# Side-chain changes in a minibinder against a HypC/HybG/HupF family chaperone

The starting design was a 79-residue, four-helix minibinder that lay across the strands, loops and C-terminal helix of its target, a HypC/HybG/HupF family hydrogenase formation chaperone.

Target sequence: MCLAIPGKIINIIGGKATVEYSGESRTAKIVTGHYKIGDYVIVQAGLVIEKVPQKQVRLWKNFLKSTAL

Starting binder: SNMSYEEMYRKSMEIMGGDPQTLARMYKKVIRRAKEIIKAKGGKTEEPKRQLRELQRELREFERAIKGTPEAFVKFIMN

Here is the predicted structure of the unmutated complex.
């Protein structure tokens, strides 16, 4: 199992977030916590798990670029 | 890739804020809240129950991986 890639919340309707990744988006249910459009989040099993600080998002993206080369 | 397992392990730790248990604690919070929502709804709905079971399974797998070797952990998160 891959550690969840952070995705950006681009919409929230009725307790569900639309989360954008490279080239695709997915819906995830917000069960607890407060989220807004623009937040980066970890999603697992269709649930929003937690916010990811922007520093960690940058580190994650750099890590992926390093392994792809 | 041009990184060693040790370097990949260090970068993985940075992504998790230096402590993979932080993510495990976040999973536990979501599990607790999901149980509360199911209970409050008088809950017989299968989709929330299925999501909860899957999240609990992923938490167990993640906790097992963080107790393994750096190589095993890196292979887990890369896959």
């Amino acid at each position: 199992m891959c550690l969840a890639i952070p995705g950006k919340i681009i919409n929230i309707i009725g307790g569900k977030a639309t989360v954008e990744y490279s080239g695709e988006s997915r819906t995830a249910k917000i069960v607890t916590g407060h989220y807004k459009i623009g937040d980066y989040v970890i999603v697992q099993a269709g649930l929003v798990i937690e916010k990811v600080p922007q520093k960690q998002v940058r580190l994650w993206k750099n890590f992926l670029k390093s392994t792809a080369l | 890739s041009n990184m060693s397992y040790e370097e990949m392990y260090r970068k993985s730790m940075e992504i998790m804020g230096g402590d993979p248990q932080t993510l495990a604690r976040m999973y536990k919070k979501v599990i607790r809240r999901a149980k509360e929502i199911i209970k409050a709804k008088g809950g017989k709905t299968e989709e929330p129950k299925r999501q909860l079971r899957e999240l609990q399974r992923e938490l167990r797998e993640f906790e097992r991986a963080i107790k393994g070797t750096p190589e095993a952990f890196v292979k887990f998160i890369m896959n």

Binder Ile15 in helix 1 and Met78 in helix 4 met the target's helix around Phe63. Helices 2 and 3 covered target Leu47 and Ile49, with helix 2 also reaching target Val31 and Glu50.

All structures here were modelled, so read every effect on binding as a prediction, not a measurement. Each mutant was compared with the parent sequence, meaning the best design up to that point. Residues belong to the binder unless marked as the target's.

## Glutamate 54 to phenylalanine

Changing glutamate 54 to phenylalanine decreased predicted affinity. Glu54 in helix 3 had rested against target Ala45. A rigid ring may have been too bulky beside that loop, but the mutant could not be placed reliably, so the cause remained uncertain. Glutamate stayed.

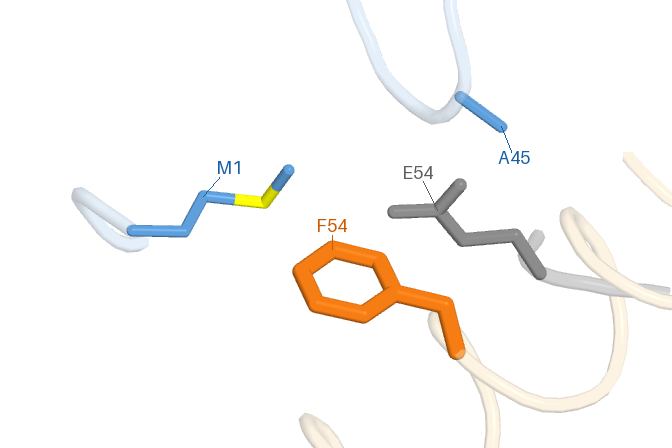
Glutamate 54 to phenylalanine near target Met1 and Ala45, with the old side chain gray, the new one orange and target residues blue. These views use one predicted model apiece and draw its polar contacts as dashes; some don't hold up in repeat predictions, and the text doesn't count them.

## Proline 48 to leucine

With proline 48 changed to leucine, the modelled interface improved greatly, and this mutant became the parent sequence. Pro48 had grazed target Lys29, while Leu48 also brushed target Val31 and Leu47. Ile77 gained a backbone hydrogen bond with target Leu3, and Ser1 left target Thr67. Leucine's own contacts were light, so relieving helix 3 of a proline may have contributed too.

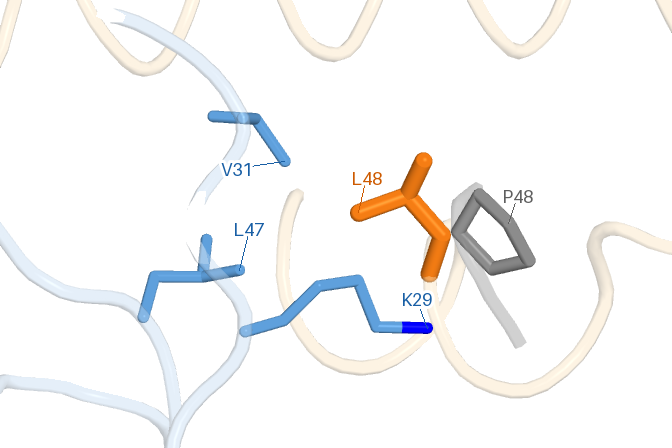
Proline 48 to leucine, with target Lys29, Val31 and Leu47.

## Asparagine 79 to tyrosine

Changing asparagine 79 to tyrosine left predicted affinity about level, and the change was dropped. The terminal residue's backbone hydrogen bond shifted from target Cys2 to target Met1. A main-chain interaction probably depended little on which side chain was attached.

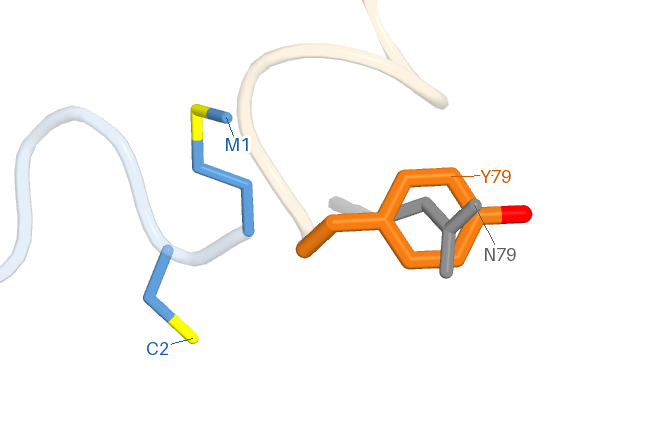
Asparagine 79 to tyrosine, with target Met1 and Cys2.

## Methionine 3 to threonine

The modelled interface deteriorated on changing methionine 3 to threonine, so methionine stayed. Met3 had skimmed target Ser66, whereas the shorter threonine found no lasting partner. Leu55 also lost contact with target Gln44 and Ala45, suggesting that part of the cost was indirect.

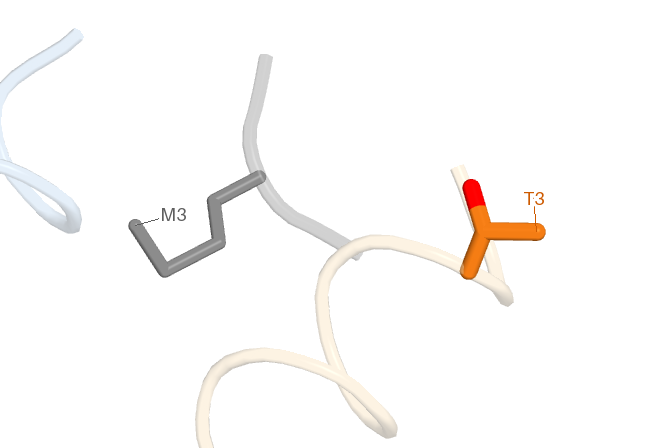
Methionine 3 to threonine, with the old binder overlaid on the new pose and no target residue near enough to draw.

## Methionine 78 to arginine

Changing methionine 78 to arginine decreased predicted affinity sharply and was rejected. Met78 had nestled against target Phe63 and Thr67, but arginine only grazed target Met1. Its charge likely suited that largely nonpolar patch poorly. New contacts from Ser1 to the backbone of target Ser66 and from Met8 to target Phe63 did not compensate.

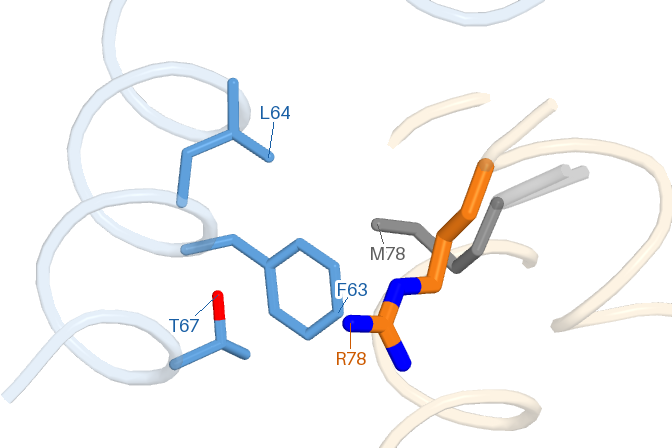
Methionine 78 to arginine, with target Phe63, Leu64 and Thr67.

## Tyrosine 27 to methionine

Predicted affinity increased when tyrosine 27 was changed to methionine, which was carried forward. Tyr27 in helix 2 had leaned on target Gln44 and Ile49, while methionine made only light contact with target Ile49. The contacts alone did not explain the gain, though a flexible, nonpolar chain may have fitted more easily than the ring.

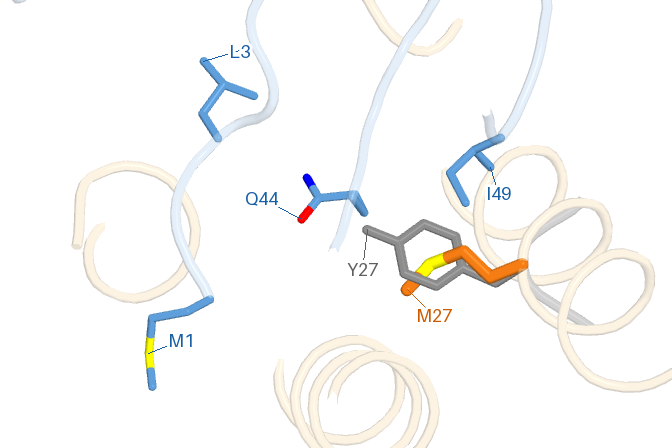
Tyrosine 27 to methionine, with target Met1, Leu3, Gln44 and Ile49.

## Glutamine 51 to valine

On changing glutamine 51 to valine, the modelled interface deteriorated, and glutamine was retained. Both residues lay against target Leu47, and Leu55 gained contact with it too, so the contacts offered no clear cause. Valine branches close to the backbone and may have suited helix 3 less well.

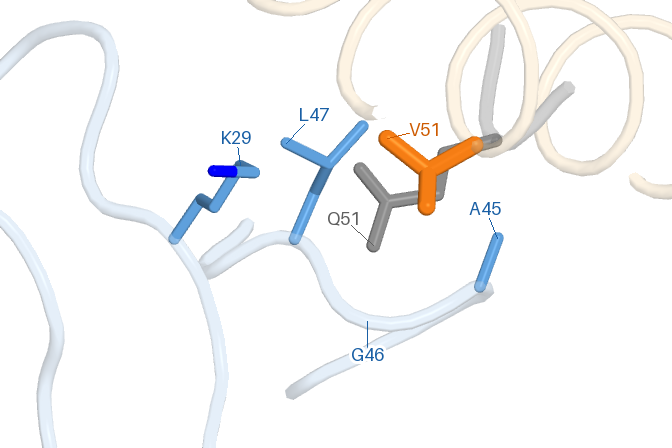
Glutamine 51 to valine, with target Lys29, Ala45, Gly46 and Leu47.

## Methionine 26 to lysine and valine 30 to threonine

Changing methionine 26 to lysine along with valine 30 to threonine made little difference to predicted affinity, and neither was kept. In helix 2, Lys26 still met target Glu50, and Thr30 still covered target Leu47 and Ile49, perhaps because threonine resembles valine in shape. Leu23 gained contact with target Leu3, and Glu58 with target Met1.

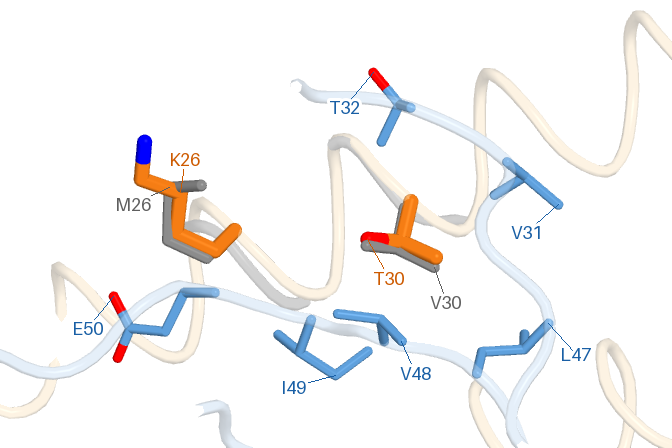
Methionine 26 to lysine and valine 30 to threonine, with target Leu47, Ile49 and Glu50.

## Threonine 22 to histidine and glutamate 58 to isoleucine

Together, threonine 22 to histidine and glutamate 58 to isoleucine improved the modelled interface, and both entered the parent sequence. His22 in helix 2 hydrogen-bonded to target Glu50, which threonine had only brushed. Position 58 in helix 3 stayed loosely against target Gln44 and Ala45 and traded target Met1 for Leu3.

Ser12 gained contact with target Trp60 and Met78 with target Leu64, while Ile15 lost its backbone hydrogen bond to target Gln56. The histidine's bond or the removal of a charge near nonpolar residues could have helped, but neither change was tested alone.

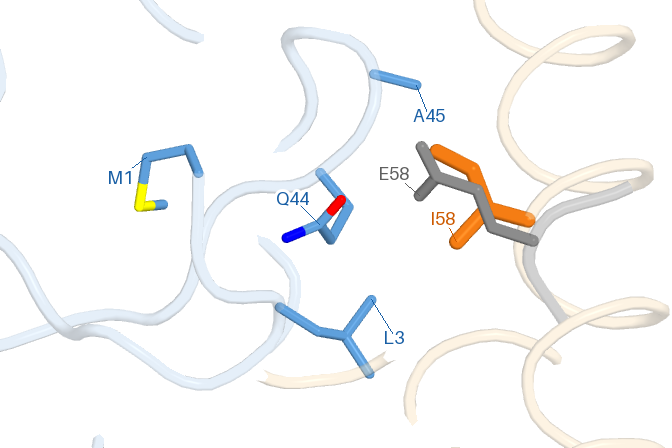
Glutamate 58 to isoleucine, with target Met1, Leu3, Gln44 and Ala45.

## Leucine 23 to valine

Shortening leucine 23 to valine decreased predicted affinity, so leucine remained. Leu23 had reached from helix 2 to target Ile42, whereas valine merely skimmed target Ile49 and Glu50. Ser12 and Met16 also lost target Trp60, and Met8 lost target Thr67, although Phe76 gained target Met1. Leucine's reach may have helped seat the neighbouring helix.

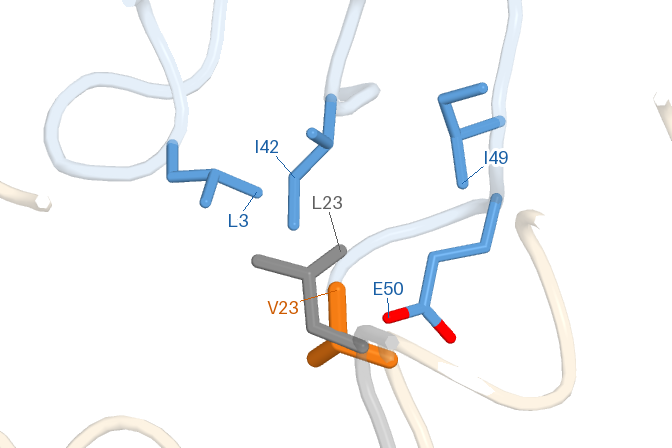
Leucine 23 to valine, with target Leu3, Ile42, Ile49 and Glu50.

## Methionine 26 to lysine

By itself, methionine 26 to lysine left the modelled interface about as good as before and was not adopted. Either side chain rested against target Glu50, and placing a positive charge beside that acid brought no evident benefit.

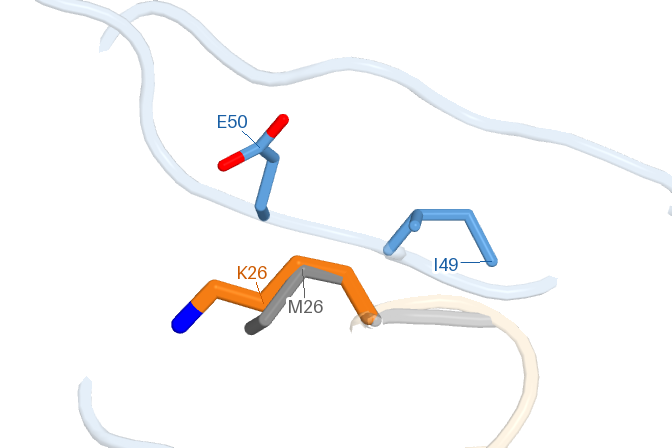
Methionine 26 to lysine, with target Ile49 and Glu50.

## Arginine 33 to histidine and isoleucine 37 to valine

Predicted affinity held steady after changing arginine 33 to histidine and isoleucine 37 to valine, so the parent sequence stood. Arg33 in helix 2 had contacted target Val31 and Thr32 and hydrogen-bonded to the former's backbone. His33 bonded to target Thr32 instead, while Val37 lost isoleucine's contact with target Val31. Either this edge was tolerant or the changes offset each other.

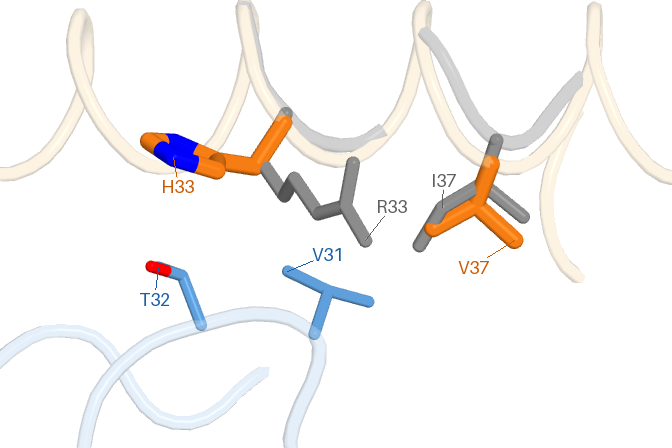
Arginine 33 to histidine and isoleucine 37 to valine, with target Val31 and Thr32.

## Lysine 44 to serine

Changing lysine 44 to serine had no clear effect on predicted affinity and was not kept. Neither residue engaged the target consistently from this loop, which probably explained the indifference.

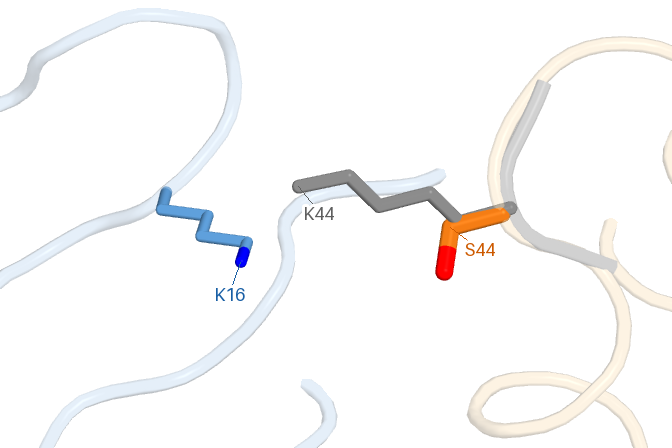
Lysine 44 to serine, with target Lys16.

## Isoleucine 15 to lysine

The modelled interface deteriorated severely when isoleucine 15 was changed to lysine, and the mutant was discarded. Ile15 had sat among target Leu59, Trp60 and Phe63. The mutant docked differently, with Lys15 making a backbone hydrogen bond to target Asn62. The cost of burying a charge in that hydrophobic cluster likely disfavoured the original arrangement.

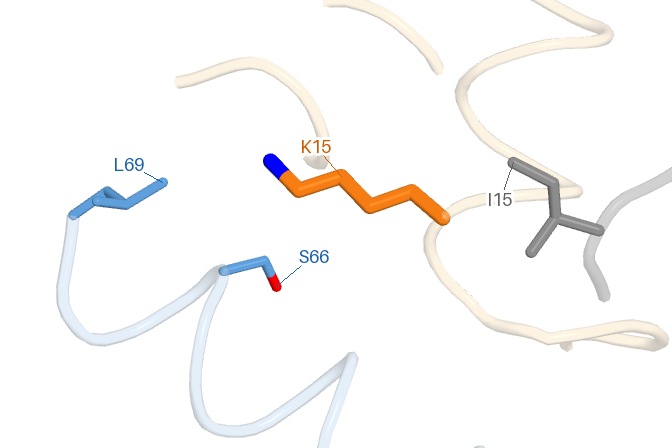
Isoleucine 15 to lysine near target Ser66 and Leu69, with the old binder overlaid on the new pose.

## Lysine 28 to leucine and isoleucine 58 to threonine

Combining lysine 28 to leucine with isoleucine 58 to threonine left predicted affinity much the same, and neither went forward. Position 28 in helix 2 had no stable target partner either way. Thr58 still brushed target Leu3 and Gln44 but not Ala45, and Leu23 lost target Ile42. This suggested that position 58 did not strictly need isoleucine.

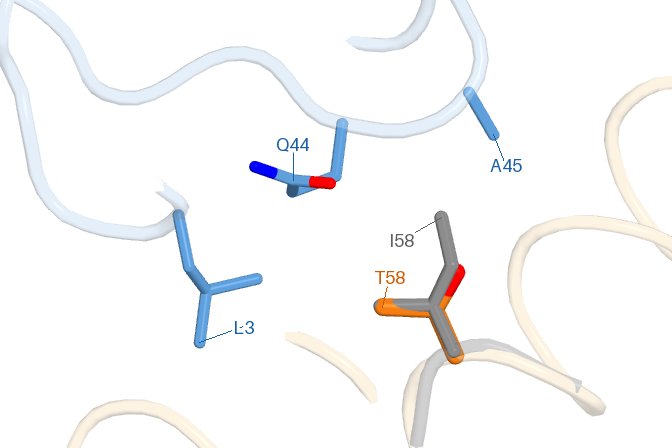
Isoleucine 58 to threonine, with target Leu3, Gln44 and Ala45.

## Serine 12 to tryptophan

Enlarging serine 12 to tryptophan produced no net change in predicted affinity, so serine stayed in helix 1. Trp12 kept contact with target Trp60 and hydrogen-bonded to the backbone of target Leu3. Among other shifts, Met16 moved from target Trp60 to Ala4, Met8 lost target Phe63, and Met78 lost target Leu64. Gains and losses may have cancelled.

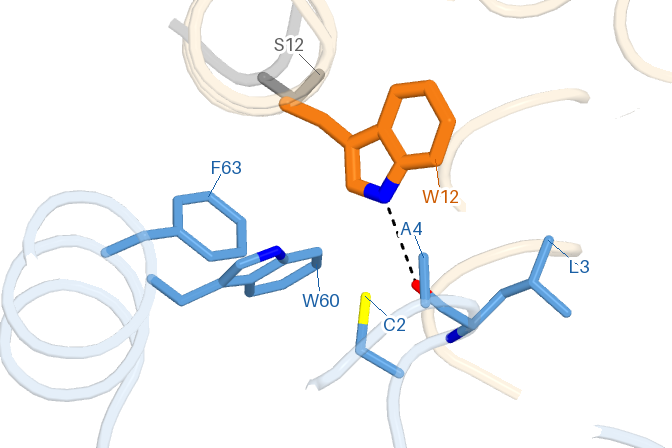
Serine 12 to tryptophan, with target Leu3, Ala4, Trp60 and Phe63.

## Arginine 33 to asparagine

With arginine 33 changed to asparagine, the modelled interface neither improved nor deteriorated appreciably, and arginine was retained. Asn33 stayed against target Val31 and Thr32 without arginine's hydrogen bond, which therefore seemed dispensable. Val30 gained contact with target Val31, and Leu48 settled against target Lys29.

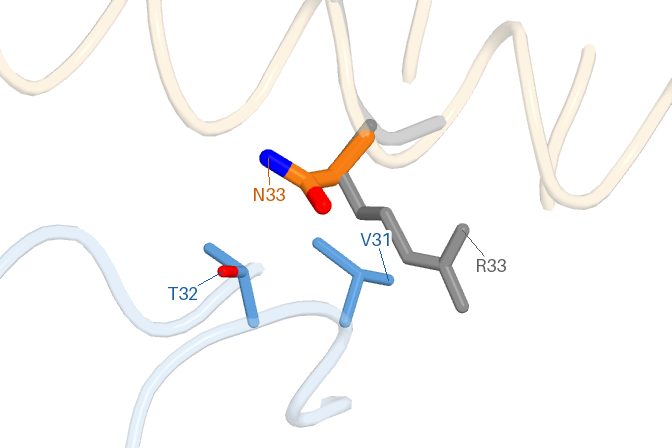
Arginine 33 to asparagine, with target Val31 and Thr32.

## Leucine 55 to histidine

Predicted affinity decreased on changing leucine 55 to histidine, so leucine was kept. Leu55 in helix 3 had lain against target Ile49. Histidine reached target Leu47 as well, and Phe76 gained target Met1. Despite the wider contact, a polar ring was probably a poorer match for these aliphatic strand residues.

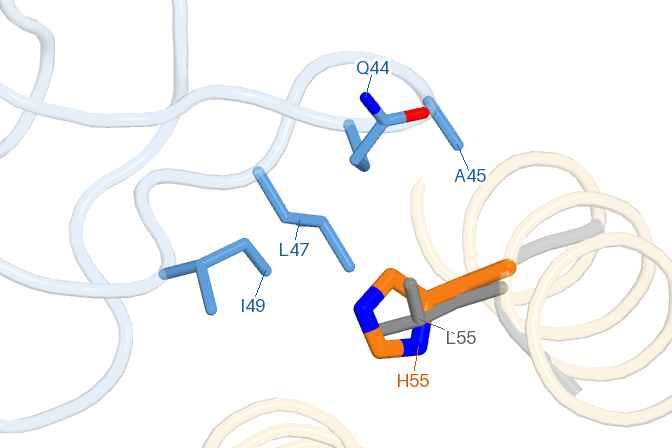
Leucine 55 to histidine, with target Gln44, Ala45, Leu47 and Ile49.

## Glutamate 47 to tryptophan

Changing glutamate 47 to tryptophan left predicted affinity essentially unchanged and was not adopted. Glu47 in helix 3 had lightly touched target Lys16 and Lys29. Tryptophan lay against target Lys29 and Leu47, and Gln51 gained target Ala45. The added packing may only have made up for losing an acid near the lysines.

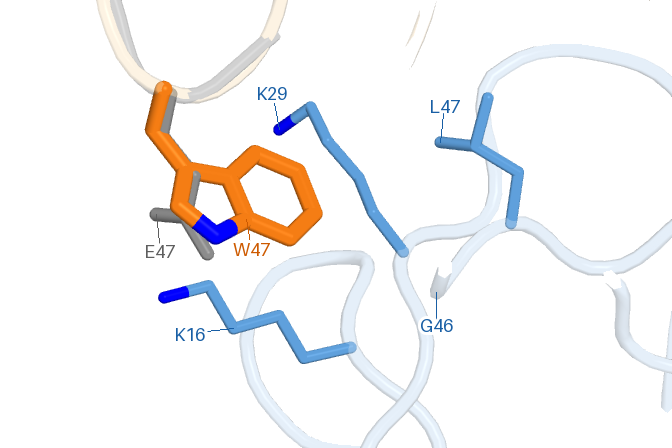
Glutamate 47 to tryptophan, with target Lys16, Lys29, Gly46 and Leu47.

## What this target wants from a binder

The best design carried proline 48 to leucine, tyrosine 27 to methionine, threonine 22 to histidine and glutamate 58 to isoleucine. Its interface was modelled with confidence and was greatly improved over the start.

Final binder: SNMSYEEMYRKSMEIMGGDPQHLARMMKKVIRRAKEIIKAKGGKTEELKRQLRELQRILREFERAIKGTPEAFVKFIMN

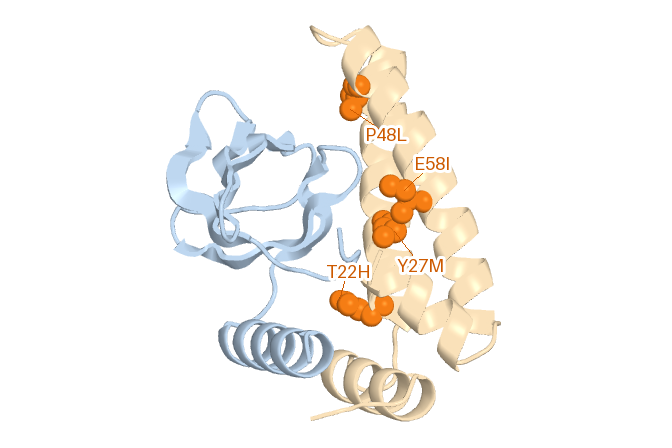
The final complex, with the target pale blue, the binder pale orange and side chains that differ from the start as orange spheres.

The predictions favored hydrophobic side chains in two regions. Ile15 and Met78 held the target's helix around Phe63, and a positive charge at either position was very costly. Along the target's strands, Leu23 reached target Ile42, while Met27 and Leu55 met target Ile49. Shorter valine at 23, bulkier tyrosine at 27 and polar histidine at 55 all fared worse. Met27, Phe62, Phe76 and Ile77 also gathered around target Leu3, though the last three were never varied.

In helix 3, the predictions favored leucine over proline at 48, and argued against valine at 51 and phenylalanine at 54. His22, bonded to target Glu50, was favored jointly with Ile58. Positions 12, 26, 33, 44, 47 and 79 tolerated the replacements tried, and extra contacts alone were no assurance of higher predicted affinity.